How can a small protein cover a surface on which hydrophobic and charged side chains lie mixed across strands, helices and loops? Burying a hydrophobic group is generally favorable, but a charge or backbone amide that gives up its water needs a new partner. Here that surface belongs to a tautomerase family protein from Alphaproteobacteria, and the binder is an 82-residue minibinder. Every structure and binding effect described below is predicted by computer, not measured.

Target sequence: MFIKETPCLSYHGACDQQSIVVNLSAIESIGYSMPLIDIHVMEAVFSDEEKAQIISETAKAFGKVTGKALQDMTTVRVHEVKSGHWGGADNLWTTQRALELKRGE

Starting binder sequence: QFERLTAIARLRLPDGEPVLLRIVFFTAPRARSRSERRRAIRRLIRAVIEAVRAIATFLPDGYFEVRIELDDGRVIRVTIDN

Computed backbone of the complex, before any changes:
Amino acid sequence: MFIKETPCLSYHGACDQQSIVVNLSAIESIGYSMPLIDIHVMEAVFSDEEKAQIISETAKAFGKVTGKALQDMTTVRVHEVKSGHWGGADNLWTTQRALELKRGE
Amino acid sequence: QFERLTAIARLRLPDGEPVLLRIVFFTAPRARSRSERRRAIRRLIRAVIEAVRAIATFLPDGYFEVRIELDDGRVIRVTIDN
């Protein structure tokens, strides 16, 4: 028998992409809805205060459409990607480049 | 029947450098018909767009291309004038 509350949210770390999937499986059996928003940004581009504001404003904006009950159940996580660990075949995205763009180049 | 909606929103800055804002959403479906399911998905897409608009206020002014990829393979493209 599963722990009925949130067995998948903390289940096997490997569930972070699938924590949505696995948590929703467990929630399906009991009928809950619990939105999760994961945001990925380049490391050191946003301050701790800005990241907190991003979390709050994102949850509020989502709630304007879904309603207050879902807003109150919404979790937002900000993940930082290390500078140079993001990019394409011909270029790497860096914190320095992202800060130049944030400042208007 | 439960249905998971995963949305990945990717914002592109004007000079072509990718900024990945990844939004993953899900809901416990209670739809009894295809039309109810379709309405729930549209509502979630609107909620995702509003969330992306909020995130965009922390980025420079400009036009942002947003791609929303759904679990069923559909891709929705939206342009945001920030």

In the starting model, the binder's second strand lies along target residues P35 to D38, its helix rests against the target helix spanning Q53 to T66, and its loops reach target W86, W93 and L101. Each design is compared with its parent, the best design so far, and a mutation is carried forward only if it improves on that parent.

Q: If we swap in the F25L variant, does the binder hold onto the target any differently?

A: Not really; the predicted hold is about the same. On the binder's second strand, F25 packs against target I37 and F62. Leucine keeps the F62 contact but loses I37, and the pose shifts. A smaller hydrophobic side chain appears adequate here, though it offers no advantage, so F25 stays.

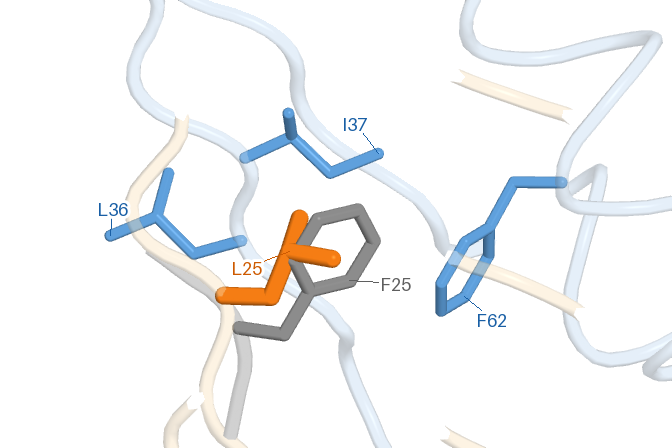
F25L is shown with the old side chain in gray, the new one in orange and target L36, I37 and F62 in blue, with the old binder laid onto the new pose. Dashes in these pictures mark polar contacts in a single prediction; the text follows the consensus of the predictions, so the two can differ.

Q: Does E17L compromise recognition of the target?

A: No, modelled recognition is essentially unaffected. Binder E17, in a loop, lies against target W93 and L101, whereas leucine meets only L101. As the pose shifts, binder L21 reaches target I39 and binder V24 makes a backbone hydrogen bond with target L36, while binder A54 leaves target E57. These gains and losses may cancel.

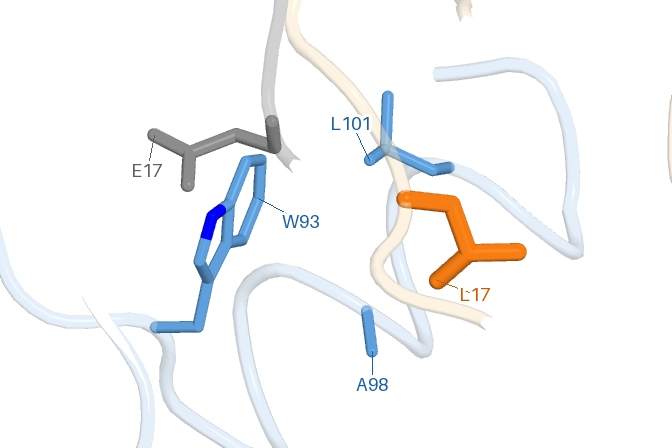
E17L is shown with target W93, A98 and L101.

Q: Does R22Q hurt or help binding to the target?

A: Neither, by prediction. R22, on the binder's second strand, only grazes target D38, I39 and H40, and glutamine grazes just D38 in a shifted pose. The positive charge seems to contribute little in this parent, despite the acidic residue nearby.

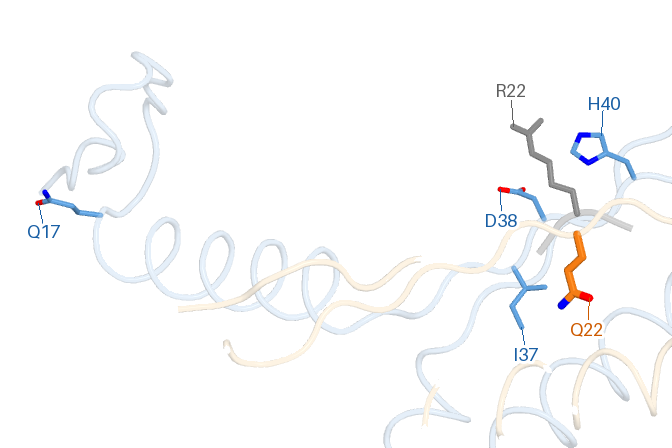
R22Q is shown with target Q17, I37, D38 and H40.

Q: Is I23G likely to make the binder stickier toward the target?

A: No, it is predicted to be less sticky. Binder I23 joins the second strand to target D38 through a backbone hydrogen bond. With glycine the pose shifts and that bond disappears, leaving faint contact with target V22 and D38. Glycine has the backbone atoms needed for the bond, so the effect is probably indirect: branched isoleucine favors an extended strand, while glycine makes it more flexible.

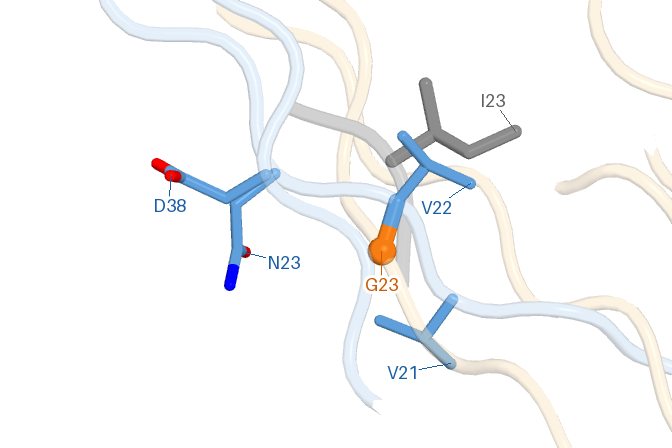
I23G is shown with target V21, V22, N23 and D38.

Q: If we swap in L20P, does the binder's hold on the target change?

A: Yes, it is predicted to hold on far better. In the loop before the second strand, binder L20 touches target W86, whereas proline settles against target M42 and W93. The pose shifts, bringing binder V19, R30 and P60 against target L101, I30 and G104, respectively, while binder A54 parts from target E57. Proline's ring restricts the backbone and pairs well with aromatic faces, so it may both shape the loop and fit this hydrophobic patch. The L20P design becomes the parent.

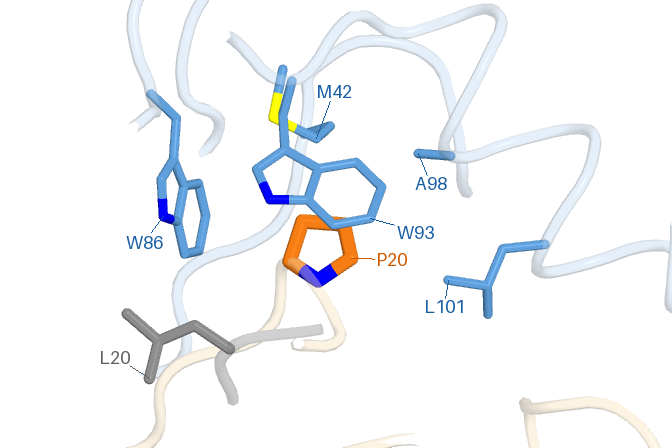
L20P is shown with target M42, W86, W93, A98 and L101.

Q: Does L21V compromise recognition of the target?

A: No, predicted recognition stays about level. Binder loop residue L21 brushes target I39, H40, V41 and W86, and the shorter valine brushes only H40 and W86. Elsewhere, binder F58 picks up target E57. With contacts this light, trimming the side chain while keeping it hydrophobic apparently costs little.

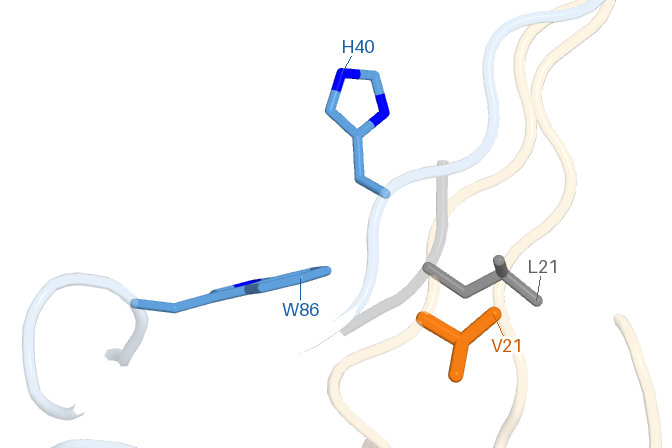
L21V is shown with target H40 and W86.

Q: Would R4T hurt or help binding?

A: Neither, in the computed comparison. Arginine and threonine alike lack a lasting target contact at this binder loop position, which probably explains the indifference. Binder T27 gains a contact with target P35 without evident benefit.

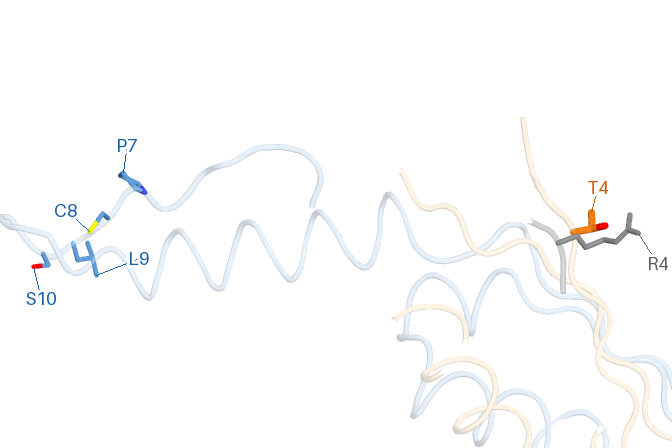
R4T is shown with target P7, C8, L9 and S10.

Q: Is E50L likely to make the binder stickier?

A: No, it is expected to be less sticky. The binder's E50, on its helix, rests on target A61 and V65, and leucine does the same. Elsewhere, binder A54 and F58 gain target E57 and the target's own E50, respectively, while binder R30 loses target I30 and binder A51 loses target F62. The unchanged local partners do not explain the decline. One possibility is that glutamate suits an interface edge, where its carbon atoms can pack while its charge stays in water near target K64.

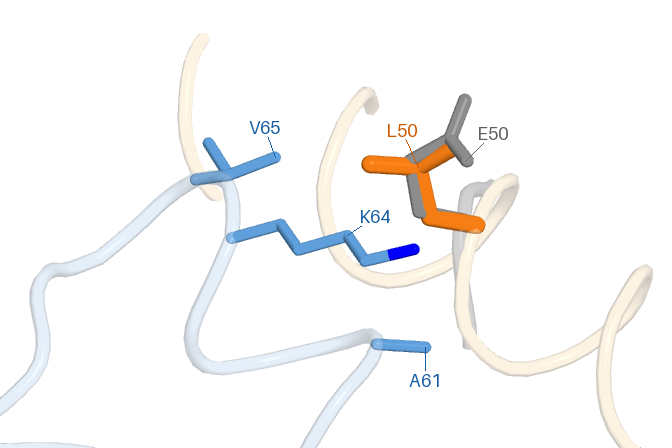
Binder E50L is shown with target A61, K64 and V65.

Q: With R4W swapped in, does the binder hold on any differently?

A: Not really; the modelled hold matches the parent's. Unlike arginine, tryptophan reaches from this loop to target S33. Binder T27 and A28 also form hydrogen bonds to the backbone of S33, and T27 meets target P35. However, binder E17 loses target W93 and binder F26 loses target L36, so contacts seem to be traded between regions with no net gain.

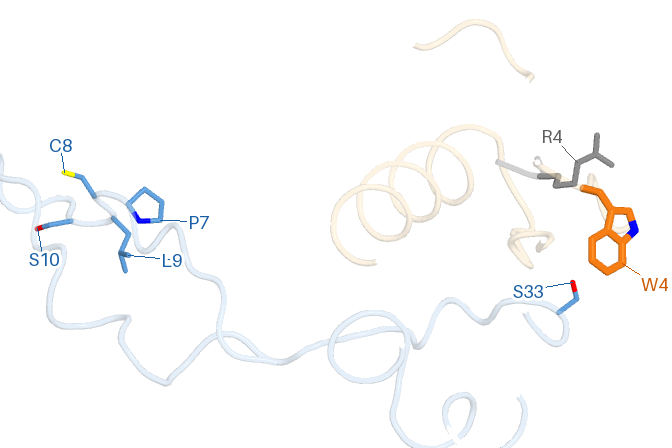
R4W is shown with target P7, C8, L9, S10 and S33.

Q: Does A51V compromise recognition of the target?

A: No, predicted recognition improves. From the binder's helix, A51 reaches only target F62, while valine spans T58, A61 and F62 on the target helix. Its two extra methyl groups plausibly fill a largely nonpolar space between the helices. Binder E50 also gains a salt bridge with target K64, which may contribute. The improvement comes even though binder R30, L44 and I55 lose target I30, F62 and T58, respectively. The parent is now L20P/A51V.

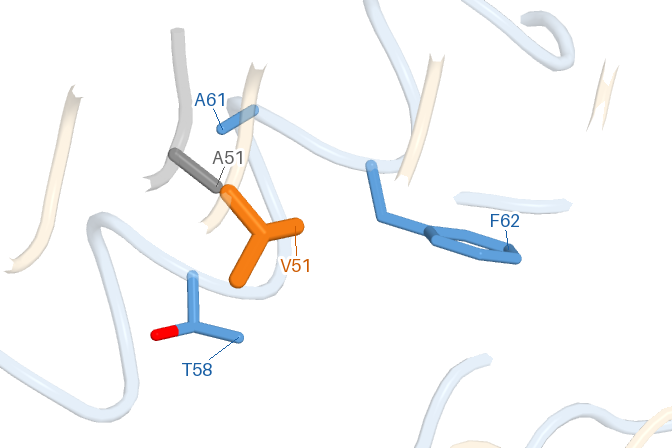
A51V is shown with target T58, A61 and F62.

Q: Does P29Y hurt or help binding to the target?

A: Neither is predicted. Binder P29, in the loop after the second strand, leans on target Y32. Tyrosine finds no consistent partner, the pose shifts, and binder L44 regains target F62. This proline's contact appears dispensable, or else the rearrangement makes up for it.

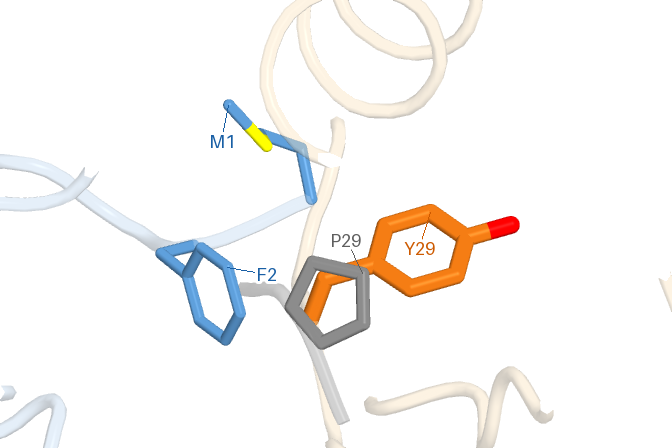
P29Y is shown with target M1 and F2.

Q: Is F26L likely to make the binder stickier toward the target?

A: No, computed stickiness is about unchanged. Both residues, on the binder's second strand, pack against target L36 and share a backbone hydrogen bond with it. Leucine preserves both interactions, suggesting that the aromatic ring is not required.

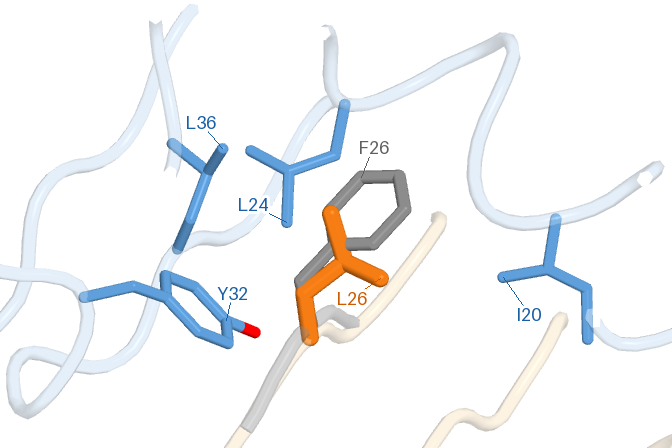
F26L is shown with target I20, L24, Y32 and L36.

Q: If we swap in P20L, does the binder hold onto the target any differently?

A: Yes, it loses much of its predicted hold. In the parent, binder P20 nestles among target M42, W86 and W93, but leucine retains only W86. The pose shifts, binder R22 moves from target W86 to H40, and binder P60 loses target G104. This reversal mirrors the earlier gain and indicates that the loop proline still matters with V51 present. Hydrophobicity alone does not seem to replace its shape and rigidity.

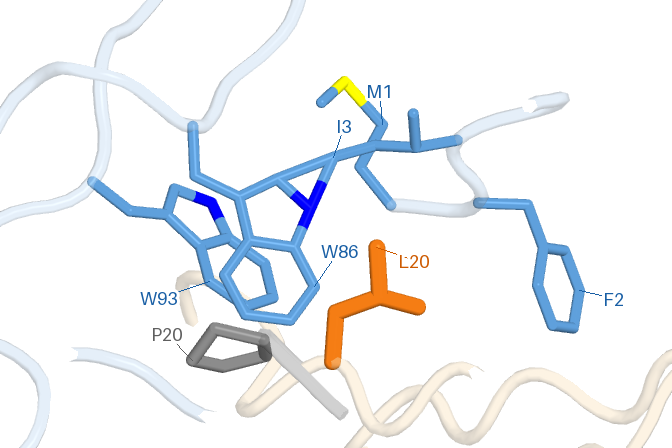
P20L is shown with target M1, F2, I3, W86 and W93.

Q: Does L21K compromise recognition of the target?

A: Yes, predicted recognition is severely compromised. Binder L21 lightly touches target I39, H40, V41 and W86. Lysine still skims the first three, but the binder adopts a different pose. Such faint contacts do not account for so large a loss. Since valine is tolerated here in an earlier parent, a reasonable inference is that a charge is poorly accommodated in these mostly nonpolar surroundings.

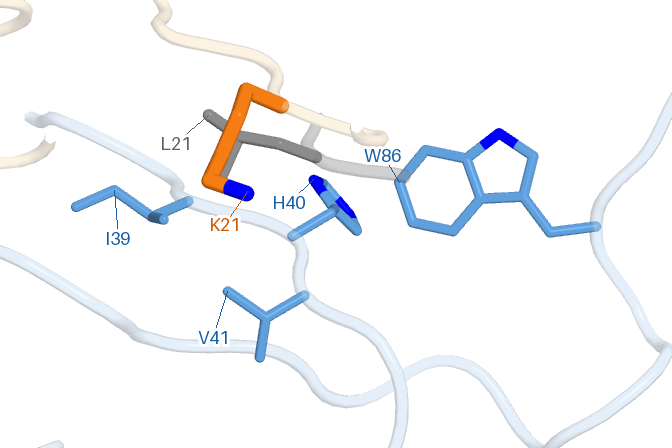
L21K is shown with target I39, H40, V41 and W86.

Q: Would A54L hurt or help binding?

A: Neither, according to the model. On the binder's helix, A54 scarcely reaches target E57 and A61, while leucine makes full contact with both. That extra packing brings no clear reward, perhaps because it lies beside a charged residue and remains partly exposed to water.

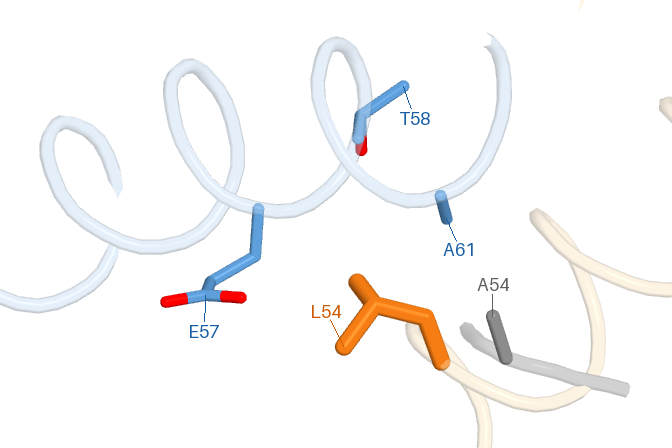
A54L is shown with target E57, T58 and A61.

Q: Is L13I likely to make the binder stickier?

A: No, it is expected to be about as sticky as the parent. Either isomer at this binder loop position lies against target L101, so the contact seems insensitive to where the side chain branches. A new contact between binder T27 and target F62 makes no apparent difference.

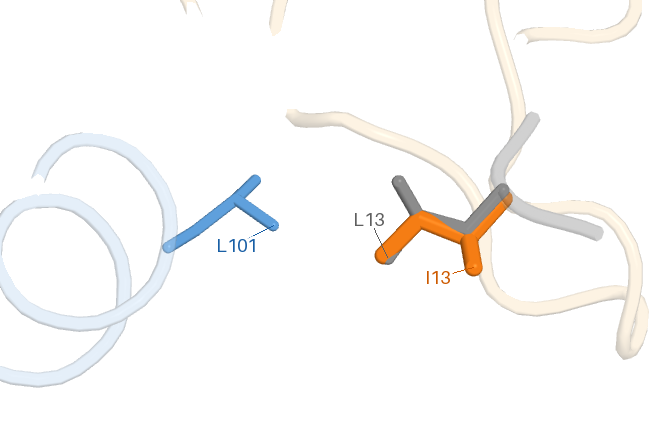
L13I is shown with target L101.

Q: With A28M swapped in, does the hold on the target change?

A: Not really; it is predicted to be much as before. Binder loop residue A28 makes a backbone hydrogen bond with target S33. Methionine keeps it and adds packing on the same serine, but a small polar residue probably offers little hydrophobic surface to bury.

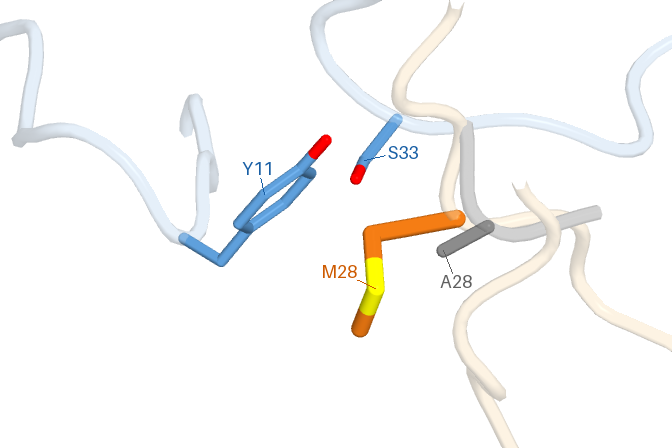
A28M is shown with target Y11 and S33.

Q: Does R77S compromise recognition of the target?

A: No, computed recognition is about the same. R77, on the binder's fourth strand, has only a glancing contact with target I3, and serine has no persistent one. Although the pose shifts, the arginine appears to supply little that could be lost.

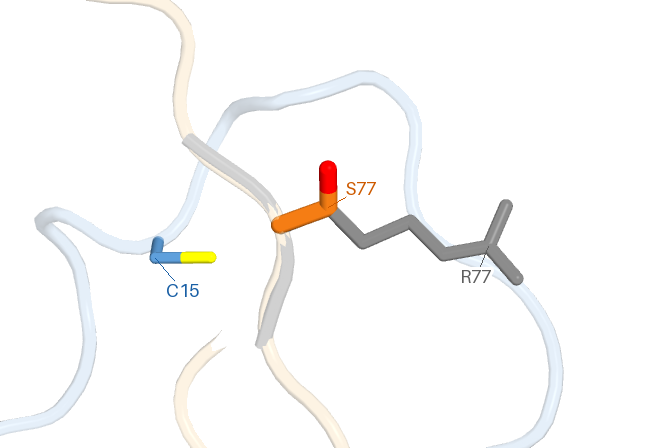
R77S is shown with target C15.

The best design overall is L20P/A51V. It is predicted to bind far better than the starting binder, and its interface is modelled with confidence.

Final binder sequence: QFERLTAIARLRLPDGEPVPLRIVFFTAPRARSRSERRRAIRRLIRAVIEVVRAIATFLPDGYFEVRIELDDGRVIRVTIDN

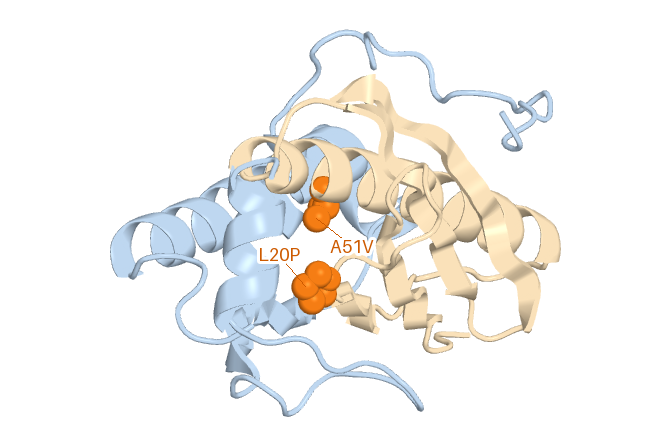
The whole final complex is shown with the target in pale blue, the binder in pale orange and the side chains changed by L20P/A51V as orange spheres.

The predictions favor a binder that engages three parts of this target. The largest gain comes at the patch formed by target M42, W86 and W93, where proline is strongly preferred to leucine at binder position 20. Beside it, position 21 accepts hydrophobic leucine or valine, while binder L13, V19 and P60 cover target L101. Along the target strand, binder R22, V24 and F26 make backbone hydrogen bonds with target H40, D38 and L36. This stretch appears to need a strand-forming residue such as isoleucine at binder position 23, and takes phenylalanine or leucine at 25 and 26. Against the target helix, the predictions favor valine at binder position 51, fitted among target T58, A61 and F62, and glutamate at binder position 50, paired with target K64.

The binder changes they argue against are a return to leucine at 20, lysine at 21, glycine at 23 and leucine at 50. Larger side chains at 4, 28 and 54 add contacts without improving predicted binding, which suggests that where a side chain fits matters more than how much of the target it touches.